A minibinder against an SDR family oxidoreductase

The surface covered on this SDR family oxidoreductase consisted of an exposed β-strand edge with a helix on either side. The 92-residue binder laid its third strand along that edge, rested its first helix against one target helix, and reached the other with a loop and the start of its second helix. All structures here were modelled, and whether a change helped, hurt or preserved binding was decided by computation, without measurement.

Target sequence: MAAKHGLEGLSKTTALEGAPHGVTSNCVNPAYVRTPLVEKQIADQAQAHGIPEERVLTEVMLRDSAVRRLIEPEEVAEAVAYLCGPRTSFVTGTSLVLDGGWTAH

Starting binder: MILFDKGNPEFSPIVKAIYKKAKERYGEEEPIIIYFADEVSPEDLSLKGVKKKVKEEKEKGYISDEEYKLIESVLEGSSSSSLIIVIVYPLN

Predicted starting complex, target first:
Amino acid sequence: MAAKHGLEGLSKTTALEGAPHGVTSNCVNPAYVRTPLVEKQIADQAQAHGIPEERVLTEVMLRDSAVRRLIEPEEVAEAVAYLCGPRTSFVTGTSLVLDGGWTAH
Amino acid sequence: MILFDKGNPEFSPIVKAIYKKAKERYGEEEPIIIYFADEVSPEDLSLKGVKKKVKEEKEKGYISDEEYKLIESVLEGSSSSSLIIVIVYPLN
């Protein structure tokens, strides 16, 4: 499995190869999304640290995020749907990061 | 047509939300391929890799002969249709 930067590079290559054929390629990179896997991770960490789940979120998982809540699946879906739209053919070879400001440092 | 690289979308809330929203907003007019990058290899992300993946999904019965031919014609430059590829890759 490729490293994250490797996947972004491969997406850019696919975008460049595909442009003459009407193909676009982009990444969507969400941070923590509210899913059963993430909710289990929160519960497990709360148990292990002996702290409430809210504190796991704010002090451990989302400590470096400016937006201190989980992303909802529908928010990811909006980003993907935008990239699938008819007026986005010039959006190709890029990444849309949904991280509440975590990578903005 | 909306194709996911892991086959069955019913177990992931993210996958379900994407499918629902894309289908409601755009229907099935243009082929959309969505990779979830937990186990995406470099081969999967070239045009050759996309063609191979689509062929595999057809052999599994997840896409129709008509859908397969449309994607193949786009990749070979013989169709005016678009192909949209989105790689969803969680940061954590």

The first variant was I84S, in the binder's third strand, where isoleucine lay against the target's Cys84. The replacement was predicted to render the binder more potent. Serine kept that contact and added a hydrogen bond to the cysteine's backbone, so a small polar group may have fitted this helix end better than a branched hydrocarbon. This variant became the current lead.

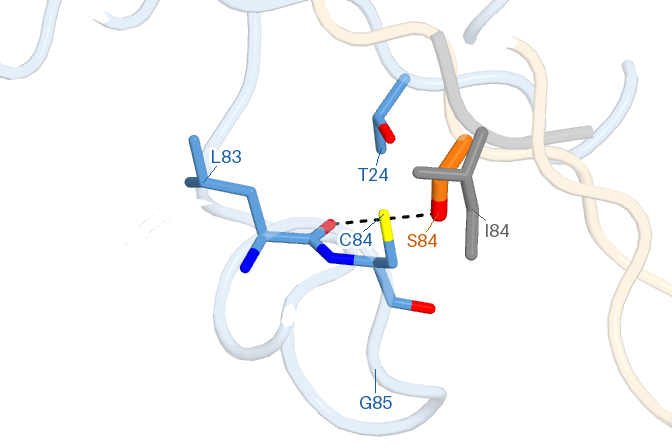
I84S, with the old side chain in gray, the new one in orange, and target Thr24, Leu83, Cys84 and Gly85 in blue. Each close-up shows one of several predicted models, with close polar atoms joined by dashes; some don't hold up in repeat predictions, and the text doesn't count them.

I18H+I85T changed two binder isoleucines. Ile18, in the first helix, touched target Ala77 and Val80, while Ile85 covered target Val23 and Ser25 and paired through its backbone with Thr24 and Asn26. The pair greatly weakened the predicted interaction. The model could no longer place the binder reliably, perhaps because two nonpolar contacts had turned polar at once, though their effects could not be separated.

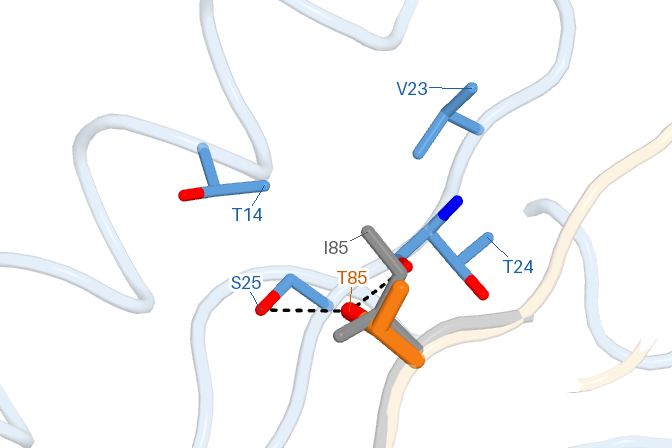
I85T, with target Thr14, Val23, Thr24 and Ser25.

I85K+N92D altered the same strand residue along with the binder's terminal Asn92, which leaned on target Tyr32. Predicted affinity fell sharply, and the binder shifted. Lys85 reached over to target Leu83, Cys84, Gly85 and Thr88, binder residues 84 and 86 took over the pairing with Thr24, and Asp92 found no lasting partner. The strand may have slipped to keep the lysine's charge out of a nonpolar site.

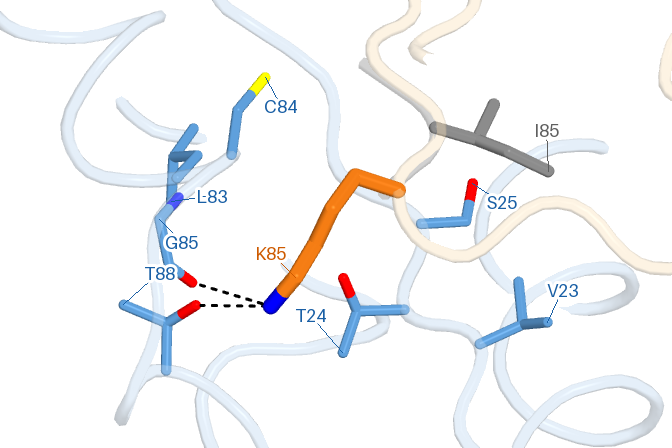
I85K, with target Val23, Thr24, Ser25, Leu83, Cys84, Gly85 and Thr88.

In K21F+L83W, the outgoing binder lysine lay over target Ala77 and formed a salt bridge with Glu78; the outgoing leucine touched target Val23 and paired with the Gly22 and Thr24 backbone. With both replacements in the sequence, expected affinity was far lower. Phe21 lay against target Glu74, Ala77 and Glu78 but could not form the salt bridge. Trp83 kept the leucine's contacts, while binder Leu45 and Leu47 lost their backbone hydrogen bonds to target Thr14 and Glu17. Lost charge pairing and added bulk could both have contributed.

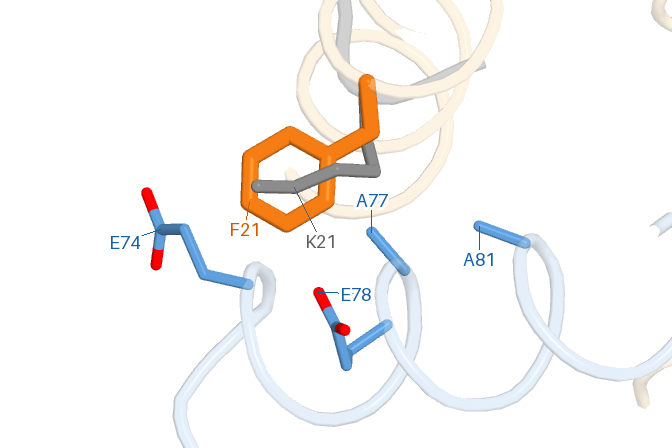
K21F, with target Glu74, Ala77, Glu78 and Ala81.

N92H changed only the terminal residue beside target Tyr32. It rendered the binder neither more nor less potent in the prediction. Histidine touched target Ala31 as well as Tyr32, but a chain end is probably too mobile to profit much from that. The current lead stayed as it was.

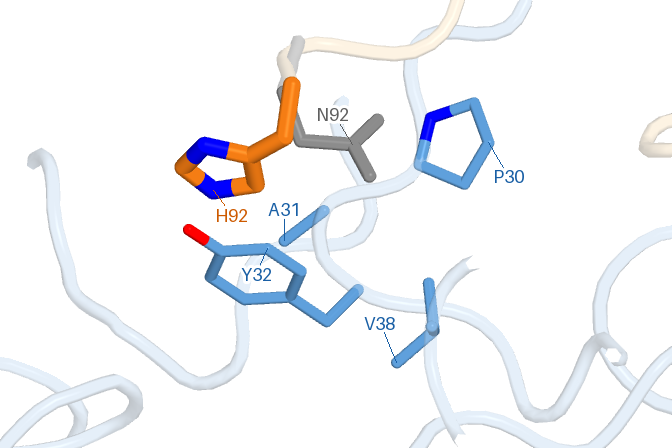
N92H, with target Pro30, Ala31, Tyr32 and Val38.

S82K+Y89E changed both ends of the binder's third strand. Ser82 only grazed target Gly22. Tyr89 lay against target Lys4, Leu7, Cys27 and Asn29, hydrogen-bonded to Lys4, Glu8 and Asn29, and paired with the Val28 backbone. The two replacements strengthened the modelled interaction. Lys82 stretched across target Thr24 to hydrogen-bond with Thr88 and the backbone of Leu83 and Gly85, a plausible gain because a lysine amine suits the free carbonyls at a helix end. Glu89 kept the Leu7 contact and the backbone bonds to Val28 and Asn29, and its charge may have suited nearby Lys4. Neither was tried alone, and both were carried into the current lead.

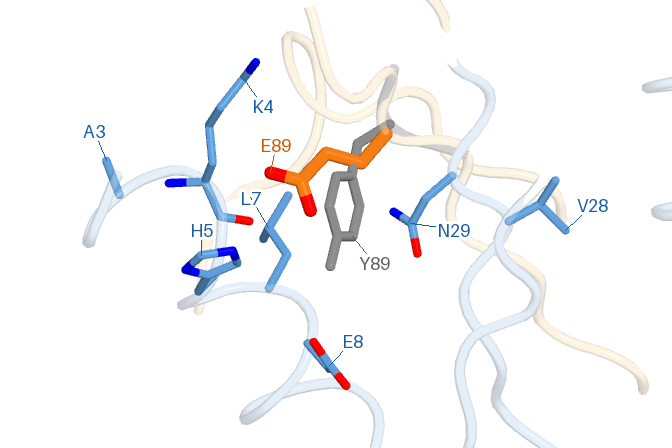
Y89E, with target Ala3, Lys4, His5, Leu7, Glu8, Val28 and Asn29.

S81F+N92S replaced the binder's Ser81, a loop residue that skimmed target His21 and Gly22, and again the asparagine beside target Tyr32. Predicted affinity stayed about the same. Phe81 remained on the fringe and Ser92 still touched Tyr32, suggesting that neither side chain bore much load. The pair was not kept.

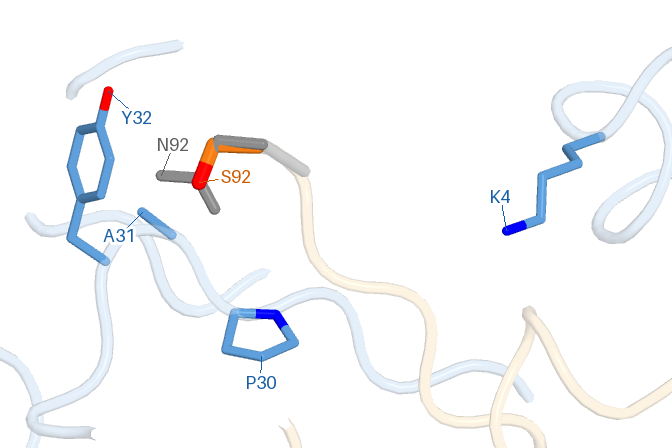
N92S, with target Lys4, Pro30, Ala31 and Tyr32.

L75H+E89W involved Leu75, in the binder's third helix, whose backbone hydrogen-bonded to target His21, and Glu89, which touched target Leu7 and bonded to Val28 and Asn29. Once these were in place, computed affinity was much lower. Both positions kept their backbone bonds, and Trp89 spread over target Lys4, His5, Leu7, Glu8 and Cys27, so the contacts did not explain the drop. The indole may have crowded that helix, or losing the leucine may have unsettled the binder's fold.

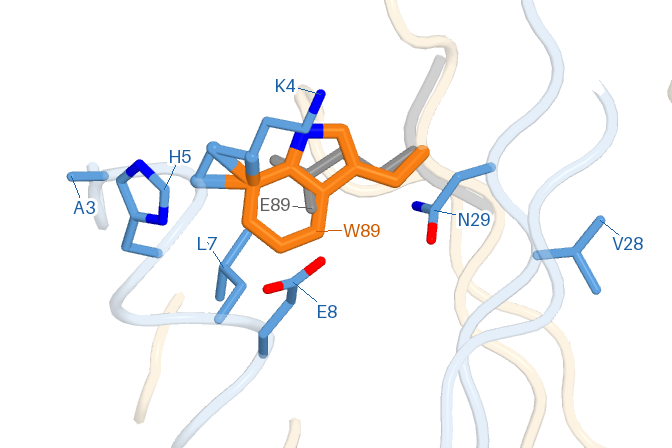
E89W, with target Ala3, Lys4, His5, Leu7, Glu8, Val28 and Asn29.

I14L+L75K combined another replacement of Leu75 with one at Ile14, which sat in the binder's first helix against target Val33 and Val76. The pair was predicted to make the binder less potent. Leu14 traded Val33 for Pro73, which the binder's Pro13 no longer touched. Lys75 lost the backbone bond to target His21, and binder Leu47 lost its bond to Glu17. Either replacement could have nudged the binder off its seat.

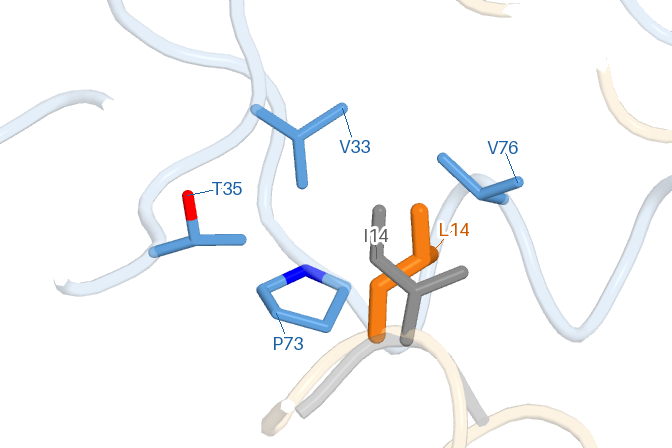
I14L, with target Val33, Thr35, Pro73 and Val76.

L83F changed only the binder leucine that touched target Val23 and paired with Gly22 and Thr24. It weakened the predicted interaction. Phenylalanine kept those contacts, but the binder's Val86 came away from target Val28. Taken with the earlier tryptophan variant, this suggested that an aromatic ring here disturbed the fit elsewhere.

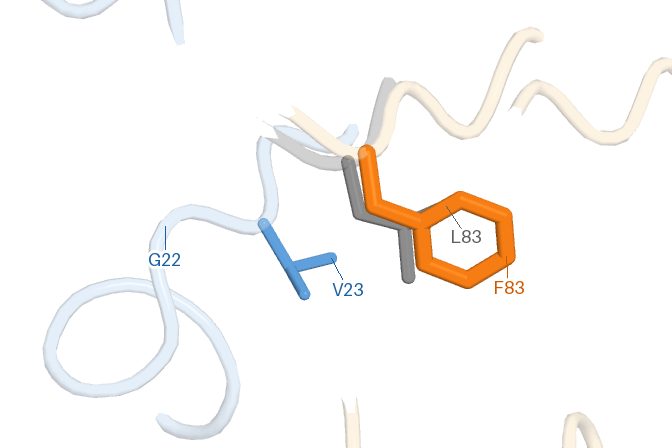
L83F, with target Gly22 and Val23.

E10D shortened a binder loop residue that touched target Leu37 and hydrogen-bonded to its backbone. Predicted affinity was essentially unchanged. Aspartate kept the contact without the hydrogen bond, which was probably too exposed to be worth much. The current lead retained glutamate.

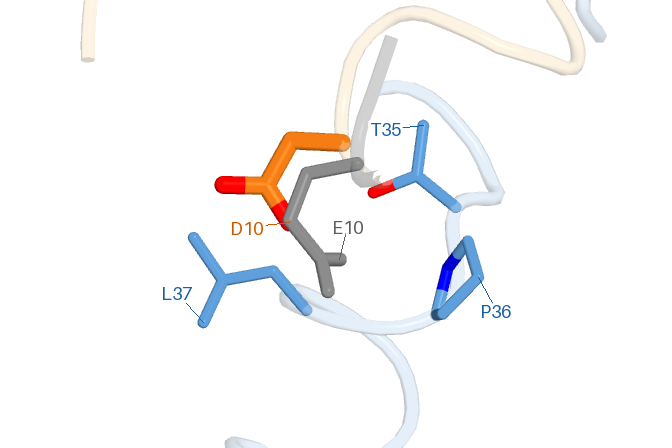
E10D, with target Thr35, Pro36 and Leu37.

P42M replaced a binder loop proline resting on target Leu10. With methionine there, expected affinity was lower. It still touched Leu10, so the contacts gave no explanation; proline's rigidity may have helped hold the loop in shape.

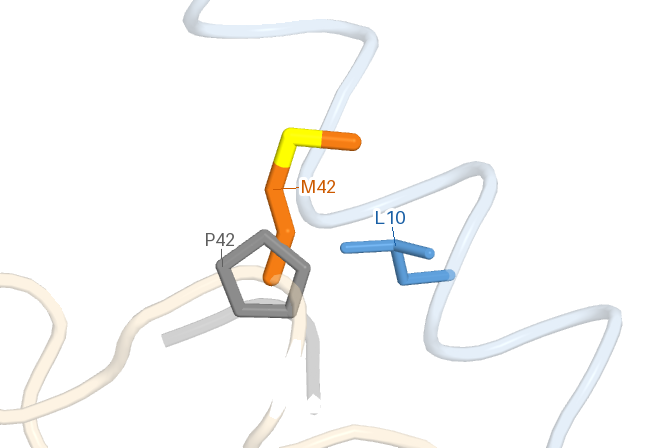
P42M, with target Leu10.

I34Y+S81A changed Ile34, in the binder's second strand against target Val80, and the peripheral Ser81 near target His21 and Gly22. It rendered the binder less potent in the model. Tyr34 made no persistent target contact, and Ala81 stayed marginal. The binder's Ser84 also lost its hydrogen bond to target Cys84, and Glu89 left target Leu7. Since position 81 had already accepted phenylalanine, the bulky tyrosine was the likelier cause.

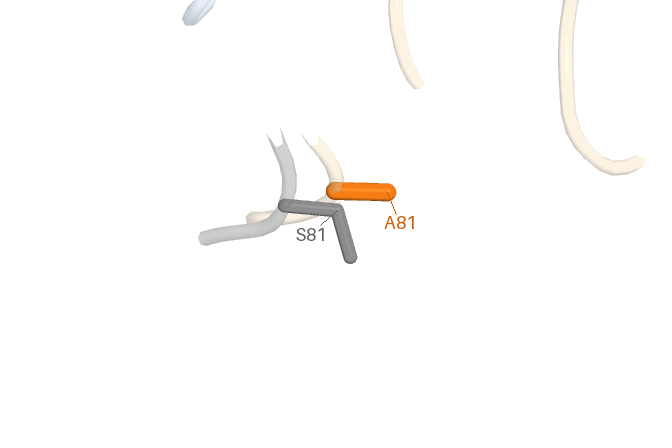
S81A, with no target residue near enough to be drawn.

I85N changed only the binder isoleucine over target Val23 and Ser25. It severely weakened the computed interaction. Asparagine preserved the backbone pairing and even hydrogen-bonded to Ser25, but the Val23 contact went, as did that of binder Val40 with target Leu7. Along with the threonine and lysine variants, this pointed to a site needing nonpolar bulk, for which a hydrogen bond was a poor substitute.

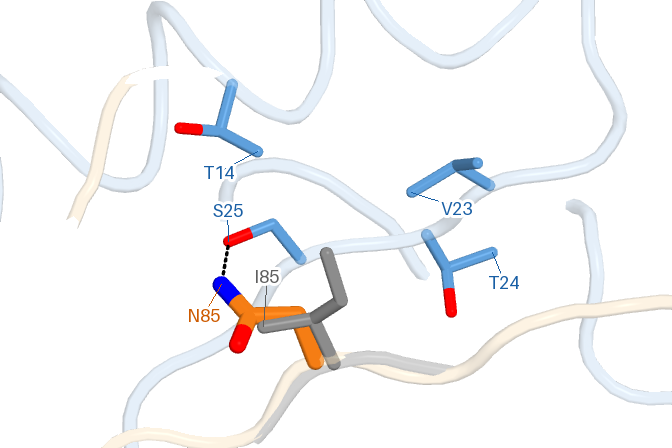
I85N, with target Thr14, Val23, Thr24 and Ser25.

A22L+V74I enlarged two binder residues: Ala22, in the first helix, which had no consistent target contact, and Val74, in the third, which brushed target His21, Gly22 and Val23. Predicted affinity went up. Leu22 reached target Ala81 and Cys84, while Ile74 remained peripheral. The binder's Asn92 gained a backbone bond to target Lys4, and Ser84 lost its bond to Cys84, which therefore seemed dispensable here. Leucine probably filled a nonpolar gap, although it was never tested alone. Both replacements joined the current lead.

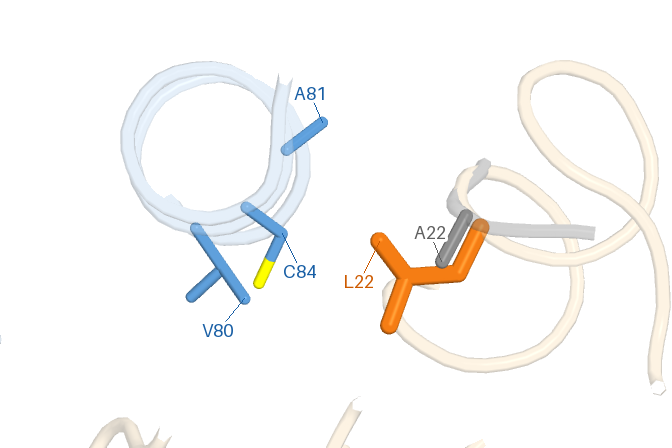
A22L, with target Val80, Ala81 and Cys84.

L83A+L91F trimmed the binder leucine on target Val23 and enlarged Leu91, which lay along target Asn29, Pro30 and Ala31 and made backbone bonds to Lys4 and Pro30. Once both were present, modelled affinity was lower. Ala83 kept its strand pairing but no longer reached Val23. Phe91 gained target Val97 and Asp99, but gave up its side-chain contact with Pro30, and residues 91 and 92 both lost their bonds to Lys4. Either set of losses could have been responsible, and the current lead stood.

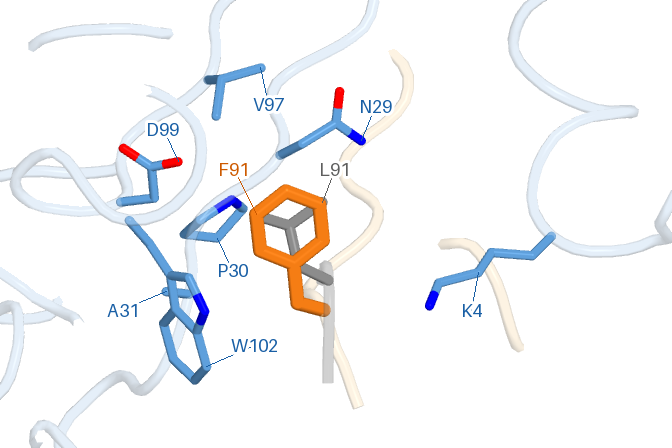
L91F, with target Lys4, Asn29, Pro30, Ala31, Val97, Asp99 and Trp102.

The best design overall carried A22L+V74I+S82K+I84S+Y89E. Its predicted binding was far better than that of the starting binder, and its interface was modelled with confidence.

Final binder: MILFDKGNPEFSPIVKAIYKKLKERYGEEEPIIIYFADEVSPEDLSLKGVKKKVKEEKEKGYISDEEYKLIESILEGSSSSKLSIVIVEPLN

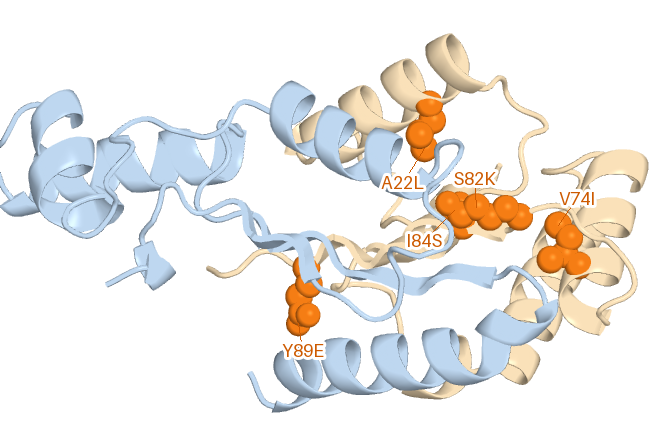
The whole final complex, with the target in pale blue, the binder in pale orange and the side chains that differ from the start as orange spheres.

For this target, the predictions favored a binder strand held in register along target Gly22 to Pro30, using the backbone of binder residues 83, 85, 87, 89 and 91. They favored aliphatic side chains over target Val23: isoleucine at binder position 85, and leucine at 83, where larger and smaller residues both appeared in poorer variants. Around the end of the helix bearing target Cys84, they favored a small serine at 84 and, in combination with glutamate at 89, a long lysine at 82. Along that helix, the best model used binder Ile14, Ile18, Leu22 and Ile34 for nonpolar contact, with Lys21 and Arg25 forming salt bridges to target Glu78. Against the other helix, proline was preferred to methionine at binder position 42.

The predictions argued most firmly against polar or charged residues at binder position 85. Variants that brought new aromatic rings to 21, 34, 83, 89 or 91, or displaced Leu75, also fared worse, though mostly as pairs in which blame could not be assigned. Binder positions 10, 81 and 92 accepted some replacements with no predicted gain.